Single replacements in a nanobody modelled against a MerR-type helix-turn-helix protein

The starting design was a 112-residue nanobody (VHH) with no well-defined position on its target, an HTH merR-type domain-containing protein, whose sequence here may represent one domain. All structures and binding effects were computed rather than measured, and may be mistaken.

Target sequence: MYSISEIEKITGLPASTLRYYEQEGILPSVNRNARGRREYTEEVLEWLELVVALKDTGMSIEEIKAYTELILHGDETLNARKDFLSQHKMKVEKSVAQTQFHLEKIIRKIAIYDVLMYKKESSKVNLI

Starting nanobody: EVQLVESGGGLVQAGGSLRLSCVASGIDIRTAAMAWYRQPPGNERDWVATIVGEITVYADSVKGRFTVSRDNAKNTLYLQMNSLEPEDTATYYCWDTKNRIWGQGTLVTVSS

Here is the predicted structure of the unmutated complex.
């Protein structure tokens, strides 16, 4: 069992976001302890870690809500859930490839500056 | 007090079309996560389609034949049903995920 502050540390989601997710049905109903404070099970934490991963890879809140709706219906939606995630995976793969392409451009630019700096230092030595 | 009222059901021949309506009150349909379900006679409710914002997802059995849409000005969700088959005979319900509320249902009967 986890407190709301422990979940904030683990997931990086603020308490206000966790309450919003519960209110909107993105997060299942959360238990309360004898003092009336929210308690999170391991299952709820696993769910939140998936939501964070989806959000961090660029899934919109609408897309996350649609995925959650599919899960709430049960086993009839298994194929639809797989297709939904497969489409998202392809978007993420494109983004990774594009970022890697831009990284290669930066690496080449750094290499150019290494050559220019070497030429500058070599010119200094020759003048002396 | 959220209410959902379905209408537009009736008797239609196989291959025909119907459009169902779900008028919502007490919620803003623009932002709601909503769904259509159906309950065939003597069977459990089955998921038909989900709409969240611009995202629509359909059960395999209706994909390509049914379309969910909404009219934000009328706060109304629609289900356009084309190429109807006898297996589509059911009471159709709209569902609001946030409030966990059903409408009363509207009966669709598809004759062969």

Numbering runs sequentially along each chain, not by an antibody scheme. Residues belong to the nanobody unless marked as the target's. Each variant was compared with the parent sequence, meaning the best design at that point.

(1) G53T added a small, branched side chain to CDR2, where Gly53 had no assignable contacts. For binding to the target, the replacement was predicted to be detrimental. The variant also lacked a reliable placement, so no contact could explain the difference, and the parent sequence was kept.

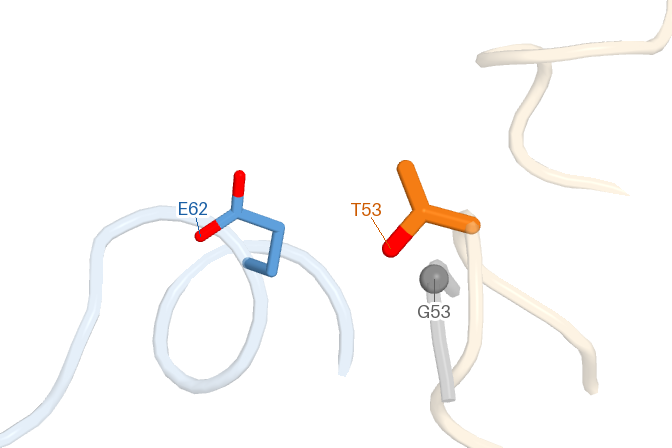
G53T beside target Glu62, with the old side chain in gray, the new one in orange and target residues in blue. These views use one predicted model apiece and draw its polar contacts as dashes; only those that persist from model to model count as bonds in the text.

(2) V52I enlarged the neighbouring CDR2 residue, Val52, whose partners were likewise undefined. Grafting it onto the parent sequence loosened the predicted grip on the target. With neither design firmly placed, the cause was unclear, and valine stayed.

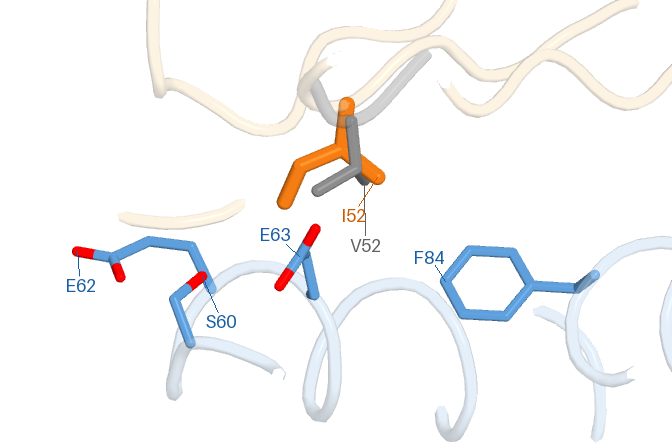
V52I in superimposed designs, with target Ser60, Glu62, Glu63 and Phe84.

(3) T97I exchanged a polar CDR3 residue without established contacts for a hydrophobic one. Its predicted effect was to strengthen binding greatly. The nanobody now adopted a defined pose, with Ile97 resting against target Ala66. Alanine leaves a small nonpolar patch on a helix, which isoleucine probably covered better than threonine could. This variant became the parent sequence.

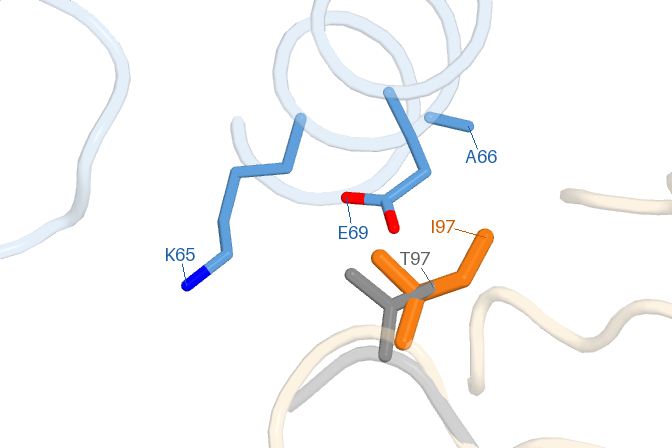
T97I in superimposed designs, with target Lys65, Ala66 and Glu69.

(4) I97N put an amide in place of the isoleucine lying on target Ala66. So edited, the nanobody was expected to bind much less strongly. The defined pose disappeared, consistent with a need for nonpolar surface here, since an alanine methyl group offers asparagine no hydrogen bond. Ile97 was retained.

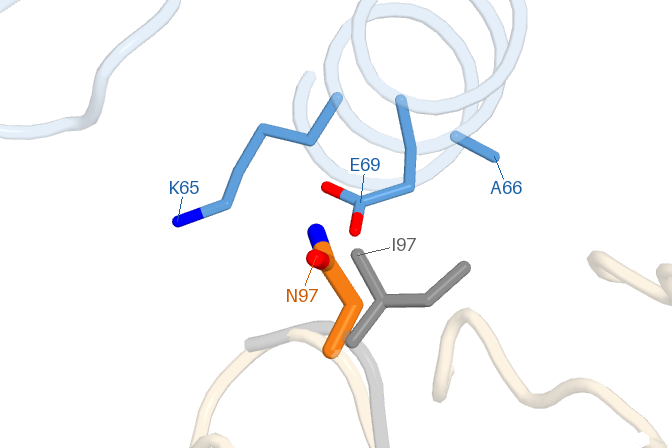
I97N in superimposed designs, near target Lys65, Ala66 and Glu69.

(5) G53H introduced a ring at Gly53, which in the parent sequence only grazed target Glu63. With this replacement, the modelled hold on the target loosened sharply. No dependable pose remained, and the variant was dropped. The rigid imidazole may have been difficult to accommodate at the edge of the interface.

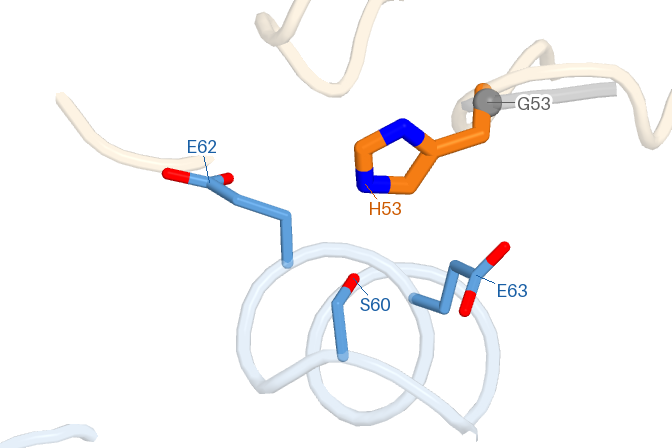
G53H in superimposed designs, near target Ser60, Glu62 and Glu63.

(6) V52F placed an aromatic ring where Val52 nestled among target Glu62, Glu63, Ala66 and Phe84. Modelling suggested far poorer binding. The variant could not be placed with confidence. Valine already reached two helical stretches of the target, and a larger group probably crowded the space between them, so it was kept.

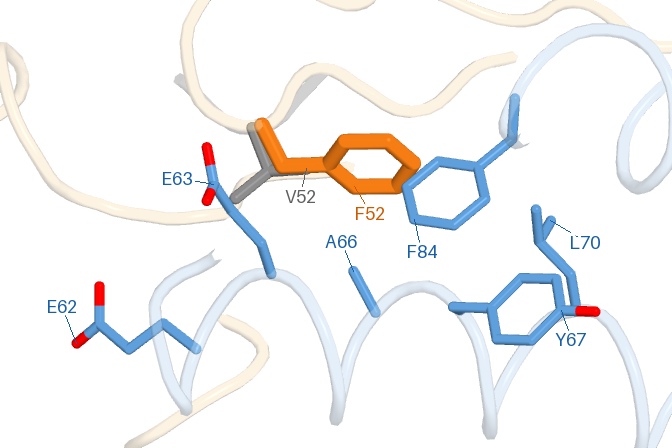
V52F among target Glu62, Glu63, Ala66, Tyr67, Leu70 and Phe84.

(7) V57L lengthened CDR2 residue Val57, which lay against target Leu70, Ala80, Asp83 and Phe84. The replacement was predicted to be detrimental to binding. Leu57 touched only target Asp83 and Phe84. Elsewhere, Val52 lost target Phe84, and Arg100 lost its salt bridge to target Glu69. The longer side chain apparently seated poorly and disturbed the wider interface, and the parent sequence stood.

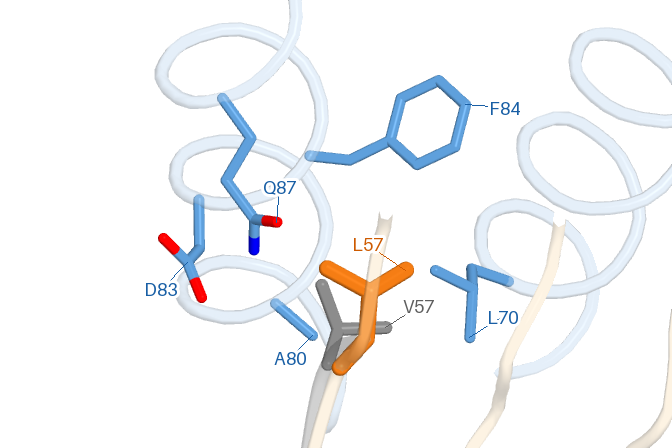
V57L with target Leu70, Ala80, Asp83, Phe84 and Gln87.

(8) K98F removed a positive charge from CDR3, where Lys98 made only glancing contact with target Glu62 and Lys65. Grafting it onto the parent sequence improved the computed grip. Phe98 packed against target Ile61 and Lys65, and Ile97 also reached that lysine. Added packing and the removal of a like charge beside target Lys65 may both have helped. The gain came although Arg100 gave up its salt bridge to target Glu69 and approached target Lys65. Phe98 was carried forward.

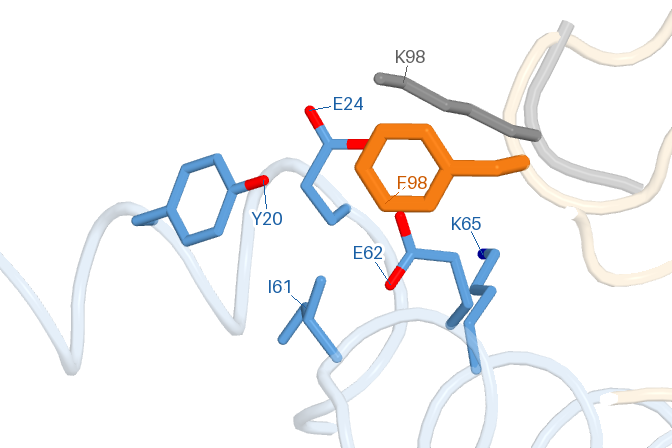
K98F with target Tyr20, Glu24, Ile61, Glu62 and Lys65.

(9) V57W put the largest side chain where valine contacted target Leu70, Ala80, Asp83 and Phe84. What it did to predicted binding was weaken it severely. The model no longer settled on a pose. As with leucine, the likely problem was excess size in a site that valine already filled, and the replacement was discarded.

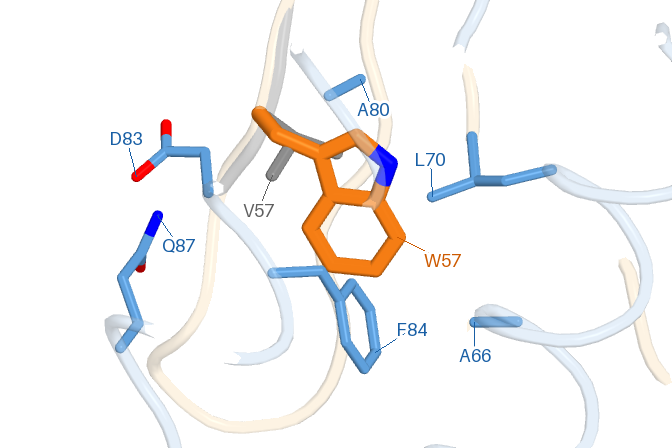
V57W in superimposed designs, with target Ala66, Leu70, Ala80, Asp83, Phe84 and Gln87.

(10) V57P substituted a compact ring for the same valine, set against target Leu70, Ala80, Asp83 and Phe84. The edited nanobody was expected to bind less strongly. Pro57 kept these partners except target Asp83, while Phe98 gained contact with target Glu24. Small size alone was evidently insufficient, perhaps because proline lacks valine's branched shape and constrains the backbone. Val57 remained.

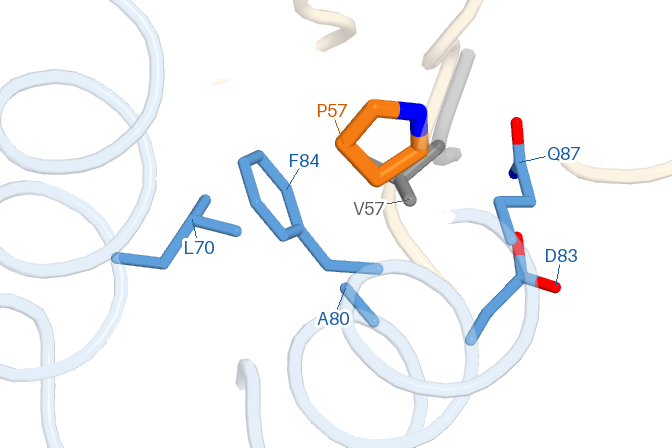
V57P with target Leu70, Ala80, Asp83, Phe84 and Gln87.

(11) I97R introduced a long, charged side chain where Ile97 now packed against target Lys65, Ala66 and Glu69. With it, the predicted hold loosened greatly. The variant had no trustworthy pose and was not adopted. Although target Glu69 offered an opposite charge, arginine probably covered target Ala66 poorly and may have been repelled by target Lys65.

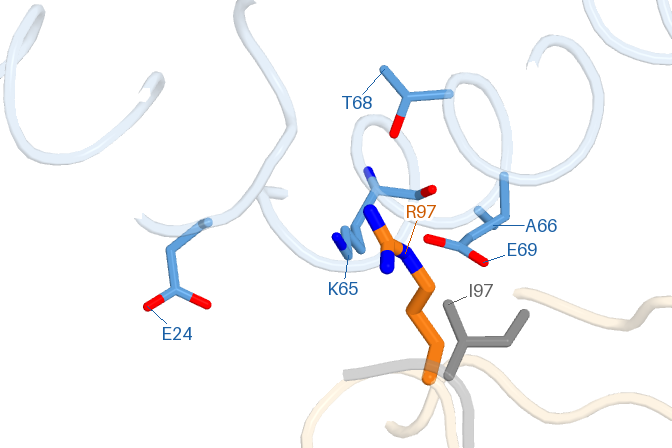
I97R in superimposed designs, with target Glu24, Lys65, Ala66, Thr68 and Glu69.

(12) F98S exchanged the ring lying on target Ile61 and Lys65 for a small hydroxyl-bearing side chain. The calculation suggested better binding. Ser98 hydrogen-bonded to target Glu62, framework Tyr37 and CDR3 Trp95 each gained a hydrogen bond to target Glu69, and Arg100 no longer sat close to target Lys65. Aromatic packing was therefore dispensable, and the smaller residue may have let the surrounding polar groups align. Both phenylalanine and serine lacked the original lysine's charge, a possible shared advantage. This variant became the parent sequence.

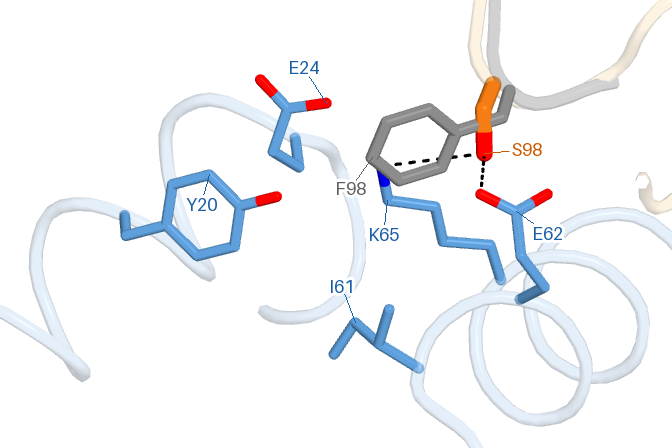
F98S with target Tyr20, Glu24, Ile61, Glu62 and Lys65.

(13) T56D added a negative charge at CDR2 residue Thr56, which formed a backbone hydrogen bond with target Gln87. For binding to the target, it was predicted to be roughly neutral. Asp56 preserved that bond, although Tyr37 lost its own to target Glu69. A contact made through the backbone plausibly depended little on the side chain. The parent sequence was unchanged.

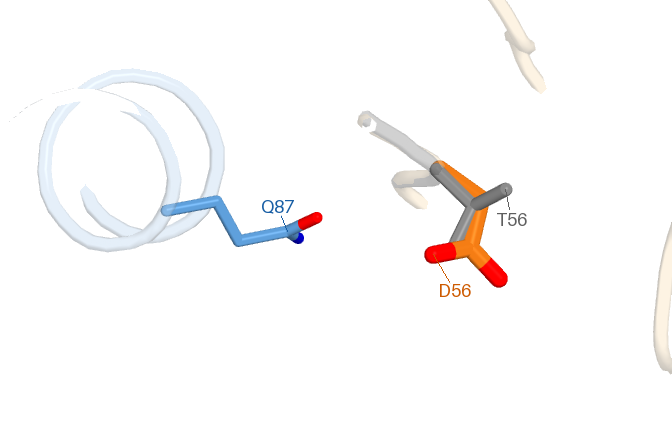
T56D beside target Gln87.

(14) V52Y placed a phenolic ring at the valine enclosed by target Glu62, Glu63, Ala66 and Phe84. Grafting it onto the parent sequence greatly loosened the modelled grip. As with phenylalanine, the pose became uncertain, suggesting that a hydroxyl could not compensate for the ring's bulk. Val52 was retained.

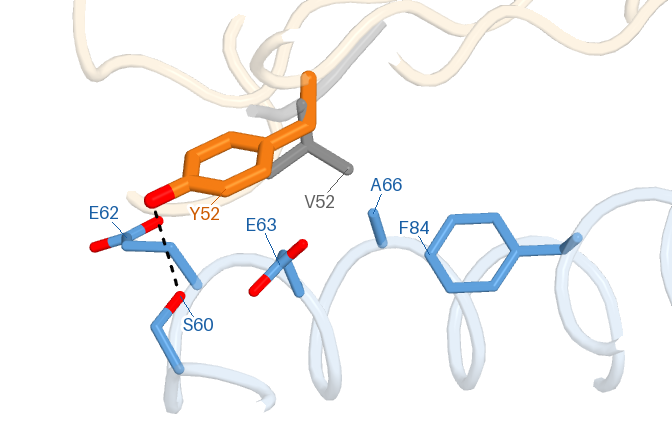
V52Y with target Ser60, Glu62, Glu63, Ala66 and Phe84.

(15) I97R was tested again, now beside Ser98, with Ile97 still contacting target Lys65, Ala66 and Glu69. Its computed effect was to weaken binding markedly. Once more no stable placement emerged, so the preference for isoleucine over arginine appeared to hold with either neighbour. Ile97 stayed.

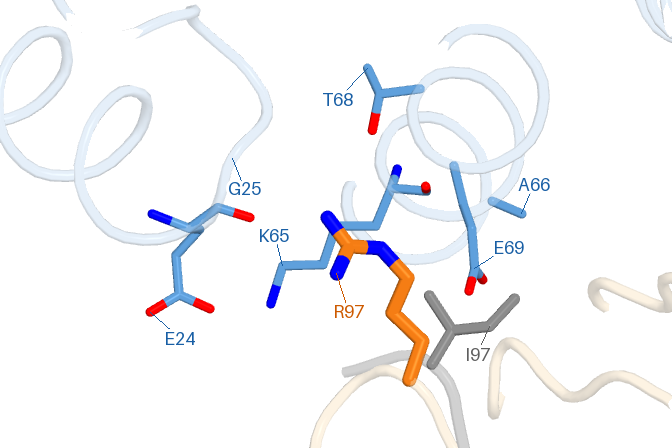
I97R in superimposed designs, with target Glu24, Gly25, Lys65, Ala66, Thr68 and Glu69.

(16) A32R added a positive charge in CDR1, where Ala32 just brushed target Glu62. Edited in this way, the nanobody was expected to bind about as strongly as before. Arg32 formed a salt bridge with that glutamate, but the cost of shedding water and immobilizing a flexible side chain may have offset it. The replacement was not carried forward.

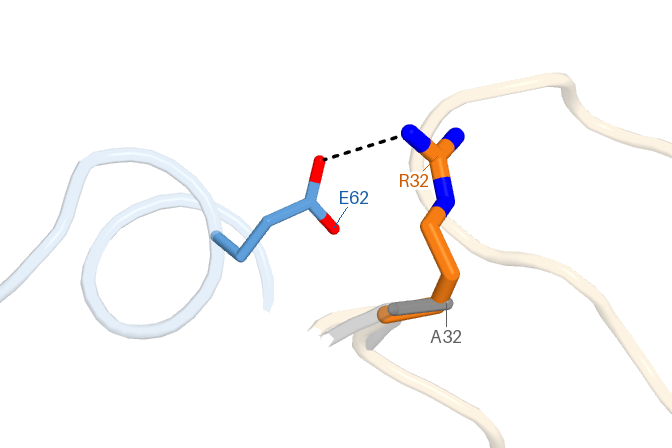
A32R beside target Glu62.

(17) G53N introduced an amide at the glycine that lightly touched target Glu63. With it, the predicted hold was essentially unchanged. Asn53 packed against and hydrogen-bonded to target Glu63, which Ile55 now also contacted. These gains may only have repaid the cost of replacing a flexible glycine, a cost that threonine and histidine apparently did not recover. Gly53 was kept.

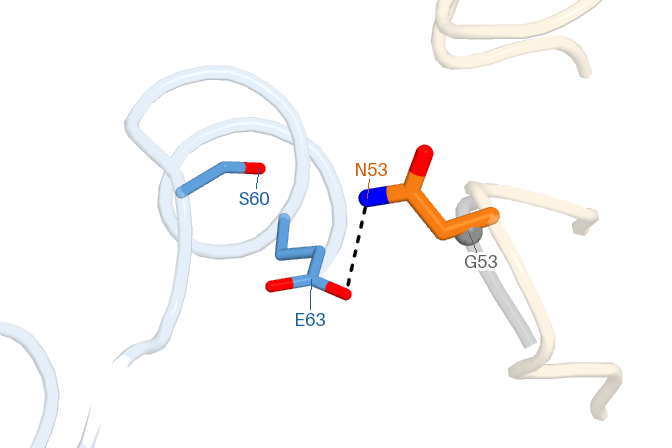
G53N with target Ser60 and Glu63.

The best design was variant 12, carrying T97I/K98S relative to the start. Its predicted binding was far better than that of the starting design, and its interface was modelled with moderate confidence.

Final nanobody: EVQLVESGGGLVQAGGSLRLSCVASGIDIRTAAMAWYRQPPGNERDWVATIVGEITVYADSVKGRFTVSRDNAKNTLYLQMNSLEPEDTATYYCWDISNRIWGQGTLVTVSS

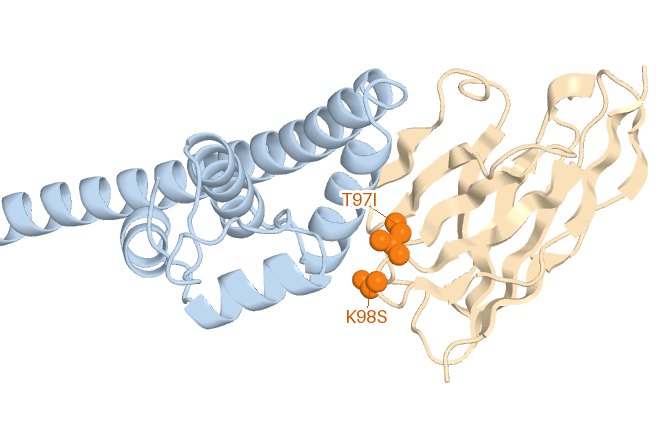
The whole final complex, with the target in pale blue, the nanobody in pale orange and the side chains that differ from the start as orange spheres.

On this largely helical surface, the predictions favored compact, branched hydrophobic residues at three positions: Ile97 over target Ala66, between target Lys65 and Glu69; Val52 against target Glu62, Glu63, Ala66 and Phe84; and Val57 against target Ala80, Asp83 and Phe84. At position 98 they favored a small, uncharged hydrogen-bond donor facing target Glu62, with Tyr37 and Trp95 bonding to target Glu69.

Other modelled contacts were not probed by replacement. Ala33 made a backbone hydrogen bond with target Glu62, and Ile55 lay on target Phe84 and Gln87. In the framework, Trp47 covered target Leu70, His73, Thr77 and Ala80, Tyr37 and Asp60 hydrogen-bonded to target His73 and Asn79 respectively, and Lys63 formed a salt bridge with target Asp83.

Added polar or charged groups from Arg32, Asn53 or Asp56 were tolerated without predicted gain. The predictions argued against enlarging Val52 or Val57, proline at 57, threonine or histidine at 53, lysine at 98, and polar or charged side chains at 97.